Scientist: Helices and loops at this site mix oily side chains with charged ones, so an antibody has to bury the first kind without stranding the second. The target is a YopX protein domain-containing protein from Pseudomonas, and the binder is an antibody Fv.

Target sequence: MKNQDKTIRKLATQRVASIFNTPIDTFNESSVFGRDLKATRPPGLFRKNEYDVIEGDILDVCTREKYKSIIAGKLTIYTVGDYCNHMIEYYKANPKDVVKTLKADSLDPDLG

Starting design: VH: EVQLVESGGGLIQPGGSLRLSCVVSGFDFARAKMSWIRQAPGKGLEWVSVIEAIFPPLYADSVKGRFTISRDSSQNTLYLQMNSLRAEDTAVYYCARDEYVFDAWGQGTLVTVSS VL: DIQMTQSPSPLSASVGDRVTITCQASQDIDIFVNWYQQKPGKAPKLLIHDASTLQAGVPSRFSGSGSGTDFTFTISSLQPEDIATYYCQQSEEYPYTFGGGTKVEIK

Computed backbone of the complex, before any changes:
Amino acid sequence: MKNQDKTIRKLATQRVASIFNTPIDTFNESSVFGRDLKATRPPGLFRKNEYDVIEGDILDVCTREKYKSIIAGKLTIYTVGDYCNHMIEYYKANPKDVVKTLKADSLDPDLG
Amino acid sequence: EVQLVESGGGLIQPGGSLRLSCVVSGFDFARAKMSWIRQAPGKGLEWVSVIEAIFPPLYADSVKGRFTISRDSSQNTLYLQMNSLRAEDTAVYYCARDEYVFDAWGQGTLVTVSS
Amino acid sequence: DIQMTQSPSPLSASVGDRVTITCQASQDIDIFVNWYQQKPGKAPKLLIHDASTLQAGVPSRFSGSGSGTDFTFTISSLQPEDIATYYCQQSEEYPYTFGGGTKVEIK
């Protein structure tokens, strides 16, 4: 595993822990969104839940062409590992978007 | 203006197959969560299936294994493939935008499953 | 699955009457109930979401209340155009489920 990939995977895992408001050691890359990491239903009108934030993160880092293909049913994210691998893959094409999405853009000079 | 237009309904014999289509406009379909809801003649509403942008689709137990929800975001079209149809699948089928509430509906397409 | 029990069904009332429809969930669903109006031959229309919040453009004579398991939908002064069937629906968890409907008729 490349050092850059390890850094992105760590940041992605931290992002997931932050979204679900849970300690990072309560899940792993095999943990399934829905089964193992469950959303809370926020009160109020059309309010985003944790699954919606994961979805937004996934889509915000996609290229335009891949975005259309992926959301036509070709992309499926089941696990935390799937989320991490997506971010590693898309960092190569969209490094600024990945850094912004993972909330690492202020103090990590290795990512840009 | 949000619009959803279903098509593909008709009369089919038990065991047959149909594919329903729902053409949408007026919102970001690619990121939208979309559901199918059905209503048997003279009866109430039943949720059938949902498709999300990146998560696996979900199905009502009554249709699981027989129906497949899908979409083509480049064509703004939602699909429901219905296989092994039964008489109890007879209903008007609605497509709806799913925001944890069904805030926009099509006019429906009638599927009749009869010998 | 969460069962939604709706009453009364059917309901007859006069123009100007206060109409009350109730919906009971088989388990605690917080405020996550929605109300729809369906006129004959038409698709359902969302009126109220999250127990009490009116959709934009919905007349103020419609209201909703409740939390937990017991929910109420009210038309404060029934109008002729309110002839329809009304459904509650829980949005706590899939499969989303609907009440059996209340057909409201004018005497």

Colleague: Every structure and outcome here is a computer prediction, with nothing measured. Numbering runs sequentially along each chain, not by an antibody scheme. Binder residues are marked VH or VL, and unmarked ones belong to the target.

Scientist: Does VH A53L, in CDR-H2, make a stronger binder than the starting design or a weaker one?

Colleague: A far stronger one, by prediction. The start has no reliable docked arrangement, whereas VH Leu53 settles against the target's helical residues Glu55, Leu59, Ile70 and Ile71. Leucine probably fills a largely hydrophobic patch that alanine is too short to reach. This becomes the working design.

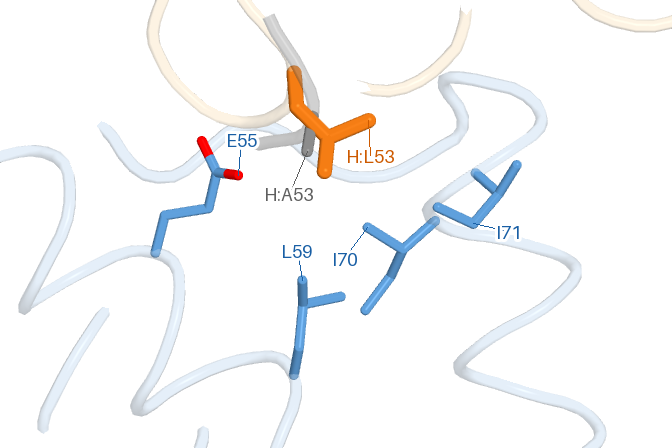
VH A53L is shown near Glu55, Leu59, Ile70 and Ile71, with the old side chain gray, the new one orange and target residues blue. In every panel, a dashed line is a polar contact in that particular model; the text counts only contacts that most of the models share.

Scientist: Is VL F32L, in CDR-L1, deleterious to binding?

Colleague: Yes, severely so in the model, and it is dropped. VL Phe32 lies against Arg41, Pro42 and Pro43 in a target loop, while leucine reaches only Arg41. A flat aromatic face likely suits the proline rings better. The salt bridge from VH Arg31 to Glu55 also disappears.

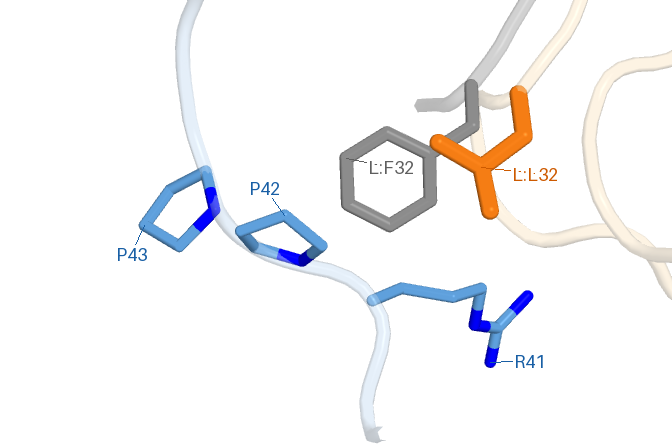
VL F32L is shown with target Arg41, Pro42 and Pro43.

Scientist: Does binding get worse or better with VH Y100L, in CDR-H3?

Colleague: Much worse, the prediction says, so tyrosine stays. VH Tyr100 rests on Arg41, Pro42 and Asn49 and hydrogen-bonds to Asn49 and Asp52. Leucine has neither a ring nor a hydroxyl, and the model can no longer place the antibody with confidence.

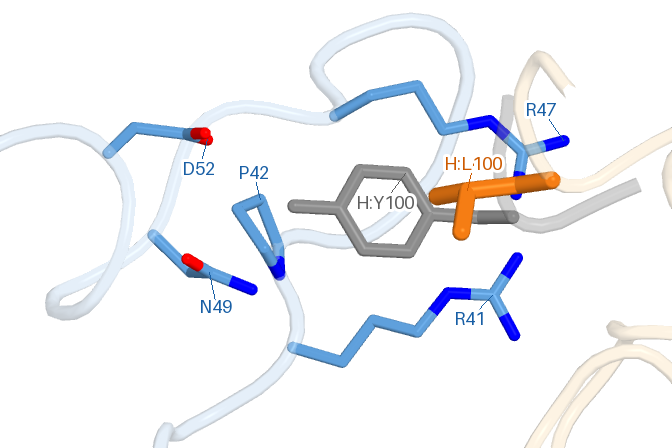
VH Y100L is shown with target Arg41, Pro42, Arg47, Asn49 and Asp52.

Scientist: Where does VH Y100I land relative to the working design?

Colleague: Far below it in predicted binding, again without a dependable pose. Isoleucine branches differently from leucine but is just as unable to replace those hydrogen bonds. The position seems to need more than hydrophobic bulk, though neither mutation separates the ring's contribution from the hydroxyl's.

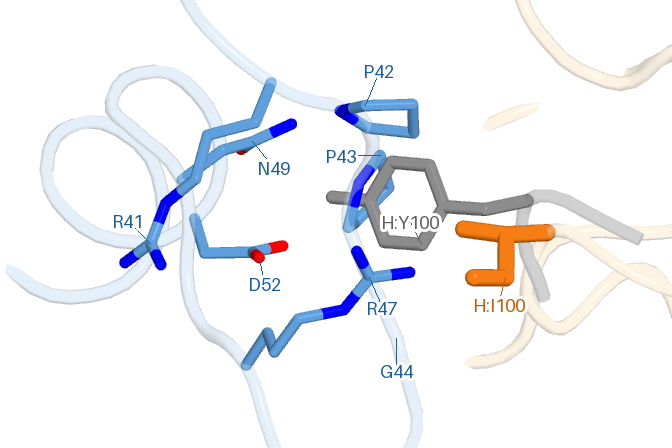
VH Y100I is shown with target residues including Arg41, Pro42, Asn49 and Asp52.

Scientist: Suppose VH F55L goes into CDR-H2. What happens to binding?

Colleague: It is expected to fall sharply, so the working design stands. VH Phe55 nestles among the target's Phe33, Tyr51 and Ile54, and with leucine no convincing complex emerges. That aromatic-rich cluster probably favors a ring over a smaller aliphatic group.

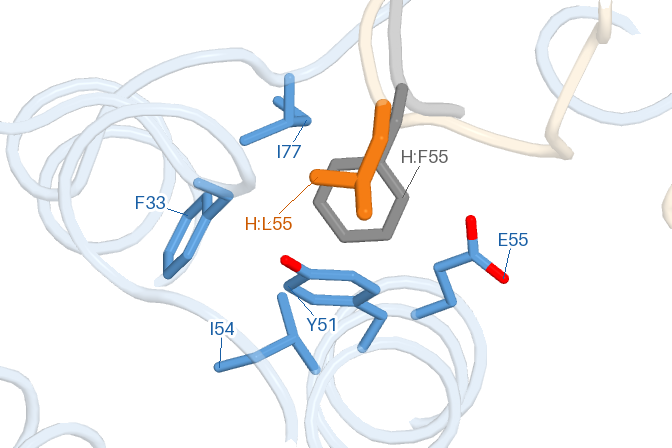
VH F55L is shown with target residues including Phe33, Tyr51 and Ile54.

Scientist: Say whether VL E92L, in CDR-L3, raises binding.

Colleague: It does, in the prediction, and it joins VH A53L in the working design. Glutamate and leucine both only graze Arg41, and VH Tyr100 actually loses its hydrogen bond to Asp52. The contacts don't explain the gain, although they suggest that this particular bond is dispensable.

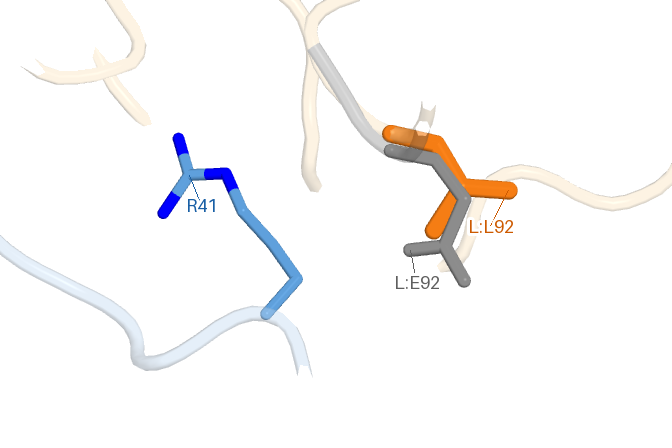
VL E92L is shown with target Arg41.

Scientist: Which describes VH I54Y, in CDR-H2: a stronger binder than the working design, or a weaker one?

Colleague: A much weaker one, as computed, and it is set aside. VH Ile54 fits against Glu55, Ile58 and Ile77, and its backbone hydrogen-bonds to that of Ile77. With tyrosine the docking becomes uncertain. The large ring may crowd the space and disturb that backbone pairing.

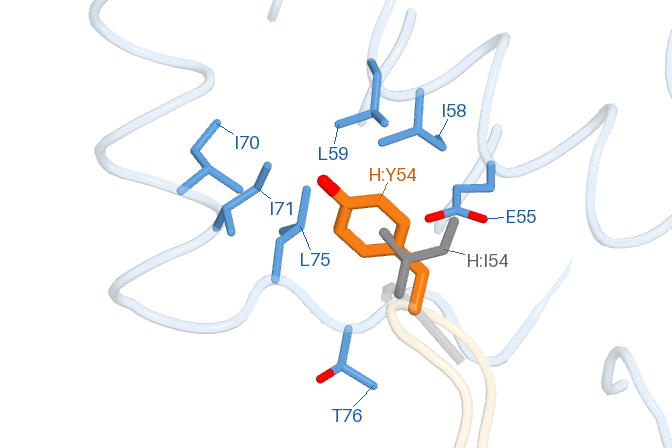
VH I54Y is shown with target residues including Glu55, Ile58, Leu75 and Thr76.

Scientist: Does VL I31E, in CDR-L1, harm binding?

Colleague: Yes, predicted binding is weaker, so isoleucine remains. Either side chain merely brushes Pro43, leaving the contacts with little to tell us. A charge with no partner there could be the cost, but that is a guess.

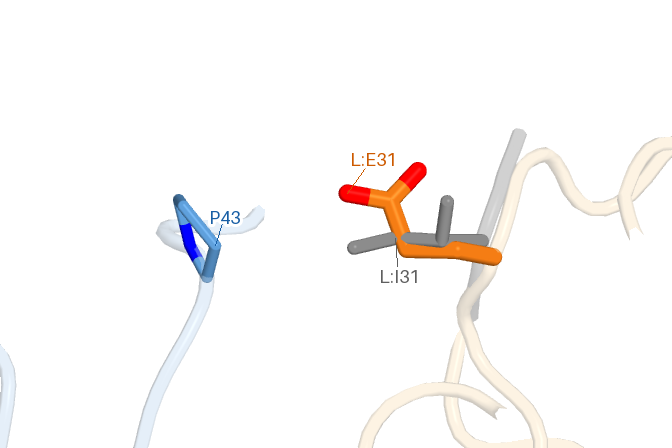
VL I31E is shown with target Pro43.

Scientist: And is binding worse or better with VL F32W?

Colleague: Worse, most likely, and phenylalanine is kept. Tryptophan holds Arg41 and Pro42 but trades Pro43 for Arg47. Elsewhere, VL Asp50 gains a salt bridge to Arg47, VH Tyr100 reaches Pro43, and VH Arg31 swaps its Glu55 salt bridge for a hydrogen bond to Tyr67. VH Arg97 and VH Glu99 both leave Phe46. The bigger ring appears to shift the interface, though it costs less than leucine did in its round.

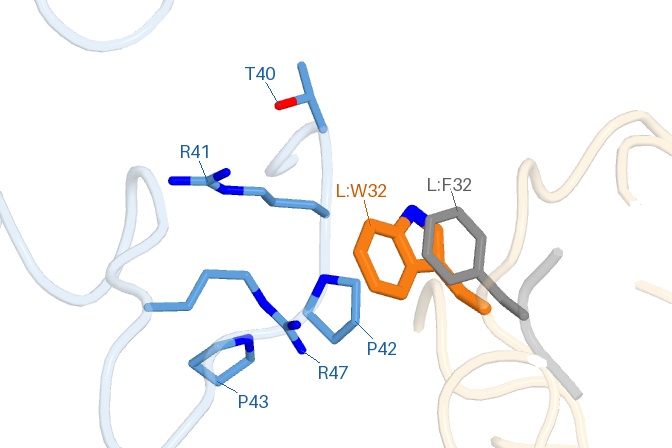
VL F32W is shown with target Thr40, Arg41, Pro42, Pro43 and Arg47.

Scientist: How does VH F55Y compare with the working design?

Colleague: It falls well below in modelled binding and is discarded. The ring still meets Phe33, Tyr51 and Ile54, and the hydroxyl adds a hydrogen bond to the Tyr51 backbone. VH Arg31 gains one to Tyr67, while VH Arg97 loses Phe46. The new bonds may not repay the cost of fitting a polar group into that cluster. Together with the leucine result, this points to an unadorned ring.

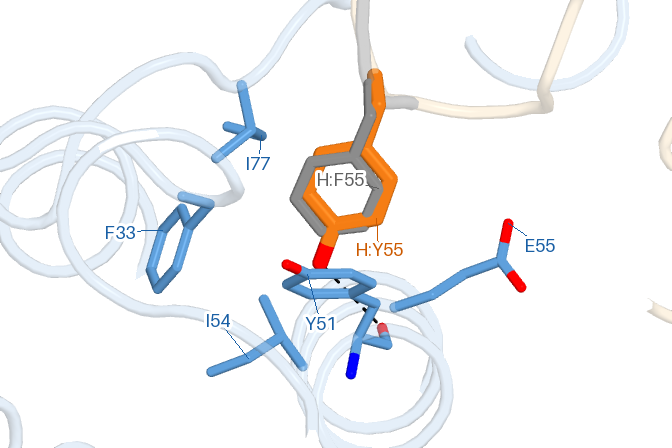
VH F55Y is shown with target residues including Phe33, Tyr51 and Ile54.

Scientist: What happens to binding if VL S91G is introduced in CDR-L3?

Colleague: Predicted binding stays about level, so the working design keeps serine. VL Ser91 hydrogen-bonds to Arg41 through both side chain and backbone, and glycine preserves only the backbone bond. The hydroxyl apparently adds little.

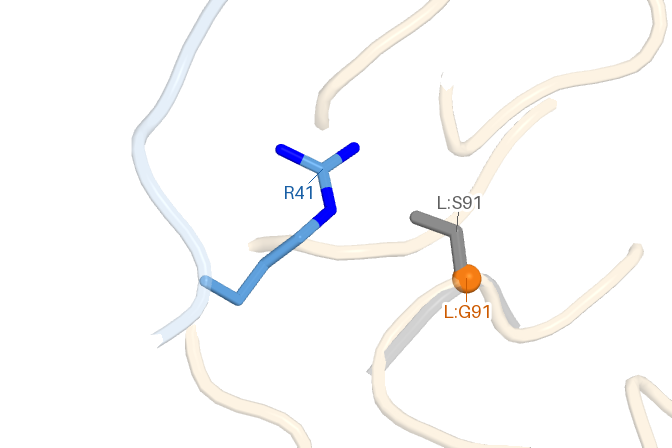
VL S91G is shown with target Arg41.

Scientist: Does VL D50K, in CDR-L2, raise binding?

Colleague: No, the model has it dropping steeply, and it is not adopted. VL Asp50 forms a salt bridge with Arg41 and a hydrogen bond to the Gly44 backbone. Lysine makes neither, just skimming Gly44, and its positive charge probably repels Arg41. VH Arg31 exchanges Glu55 for Tyr67, and VH Tyr100 picks up Pro43, while VH Arg97 and VH Glu99 let go of Phe46.

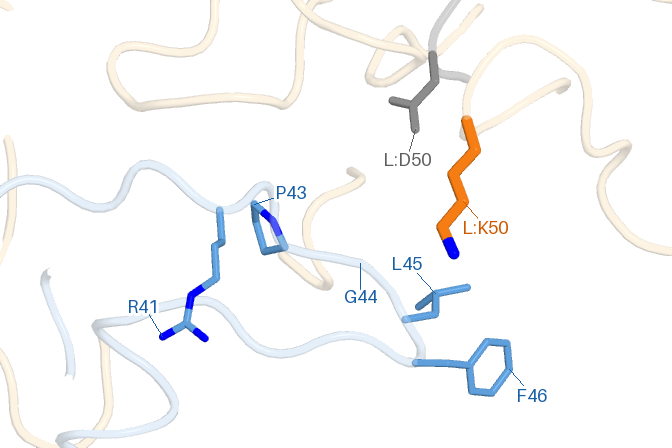
VL D50K is shown with target Arg41, Pro43, Gly44, Leu45 and Phe46.

Scientist: Is VL D50T a stronger or a weaker binder than the working design?

Colleague: A weaker one by prediction, though less so than the lysine variant, and aspartate stays. Threonine makes no lasting contact with the target. VH Arg31 again loses its salt bridge, and VH Arg97 loses Phe46. The pair of results suggests that removing the negative charge is costly and reversing it costlier.

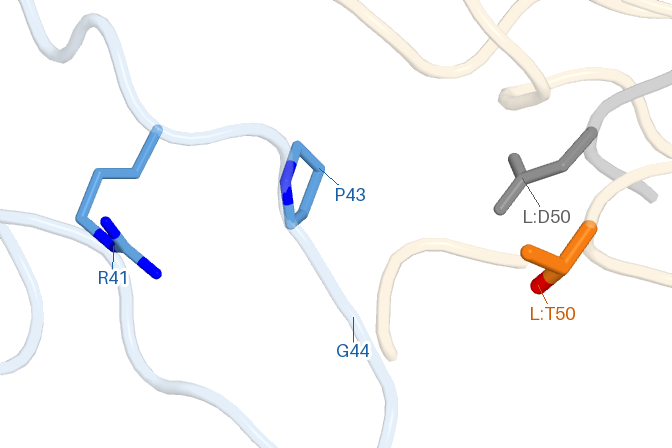
VL D50T is shown with target Arg41, Pro43 and Gly44.

Scientist: Is VH L53H detrimental?

Colleague: Yes, heavily, according to the model, so leucine is retained. Its packing on Glu55, Leu59, Ile70 and Ile71 gives way to a complex as uncertain as the one with alanine. Histidine has bulk but is flat and polar, so this patch seems to need both reach and hydrophobicity.

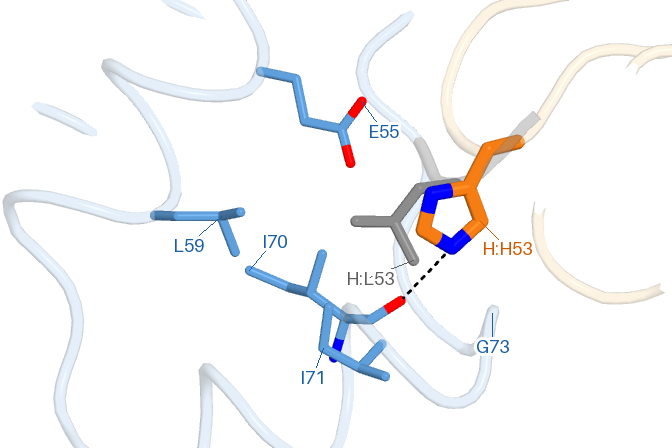
VH L53H is shown with target residues including Glu55, Leu59, Ile70 and Ile71.

Scientist: With VH V101Y, in CDR-H3, does binding get worse or better?

Colleague: Far worse, as predicted, and valine stays. VH Val101 sits against Leu45 in the target's loop, whereas the tyrosine variant finds no trustworthy pose. There may be room for only a compact side chain.

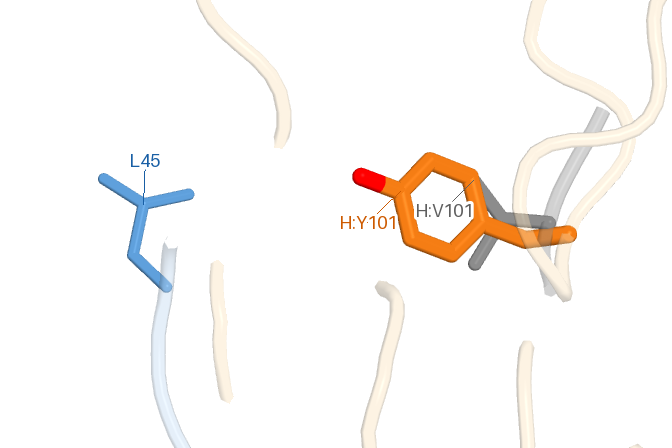
VH V101Y is shown with target Leu45.

Scientist: Which design comes out best overall?

Colleague: The one carrying VH A53L and VL E92L. It is predicted to bind far better than the start, with a confidently modelled interface.

Final design: VH: EVQLVESGGGLIQPGGSLRLSCVVSGFDFARAKMSWIRQAPGKGLEWVSVIELIFPPLYADSVKGRFTISRDSSQNTLYLQMNSLRAEDTAVYYCARDEYVFDAWGQGTLVTVSS VL: DIQMTQSPSPLSASVGDRVTITCQASQDIDIFVNWYQQKPGKAPKLLIHDASTLQAGVPSRFSGSGSGTDFTFTISSLQPEDIATYYCQQSLEYPYTFGGGTKVEIK

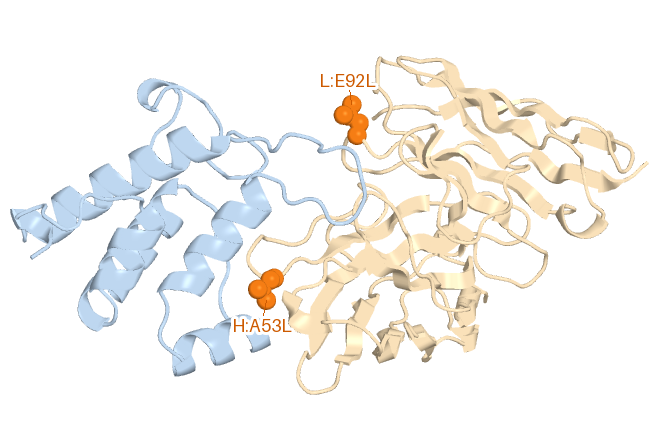
The whole final complex is shown with the target pale blue, the binder pale orange and the side chains changed by VH A53L and VL E92L as orange spheres.

Scientist: So what does this target want from a binder?

Colleague: The predictions favor a close fit on two surfaces. On the mostly helical one, they favor nonpolar side chains in CDR-H2: VH Leu53 against Leu59, Ile70 and Ile71, VH Ile54 beside Ile58 and Ile77, and VH Phe55 among Phe33, Tyr51 and Ile54. VH Arg31 adds a salt bridge to Glu55, though its role is never tested directly.

On the loop from Arg41 to Asn49, they favor rings at VL Phe32 and VH Tyr100, the latter also hydrogen-bonding to Asn49. They also favor a negative charge at VL Asp50 facing Arg41, and compact VH Val101 against Leu45. At the edge, leucine beats glutamate at VL position 92 for unclear reasons, and the VL Ser91 hydroxyl looks optional.

They argue against replacing the contacting aromatics with aliphatic residues, putting larger rings where the fit is already close, adding polar groups to hydrophobic patches, and removing or reversing the charge opposite Arg41. Even a new hydrogen bond or salt bridge can come with weaker predicted binding.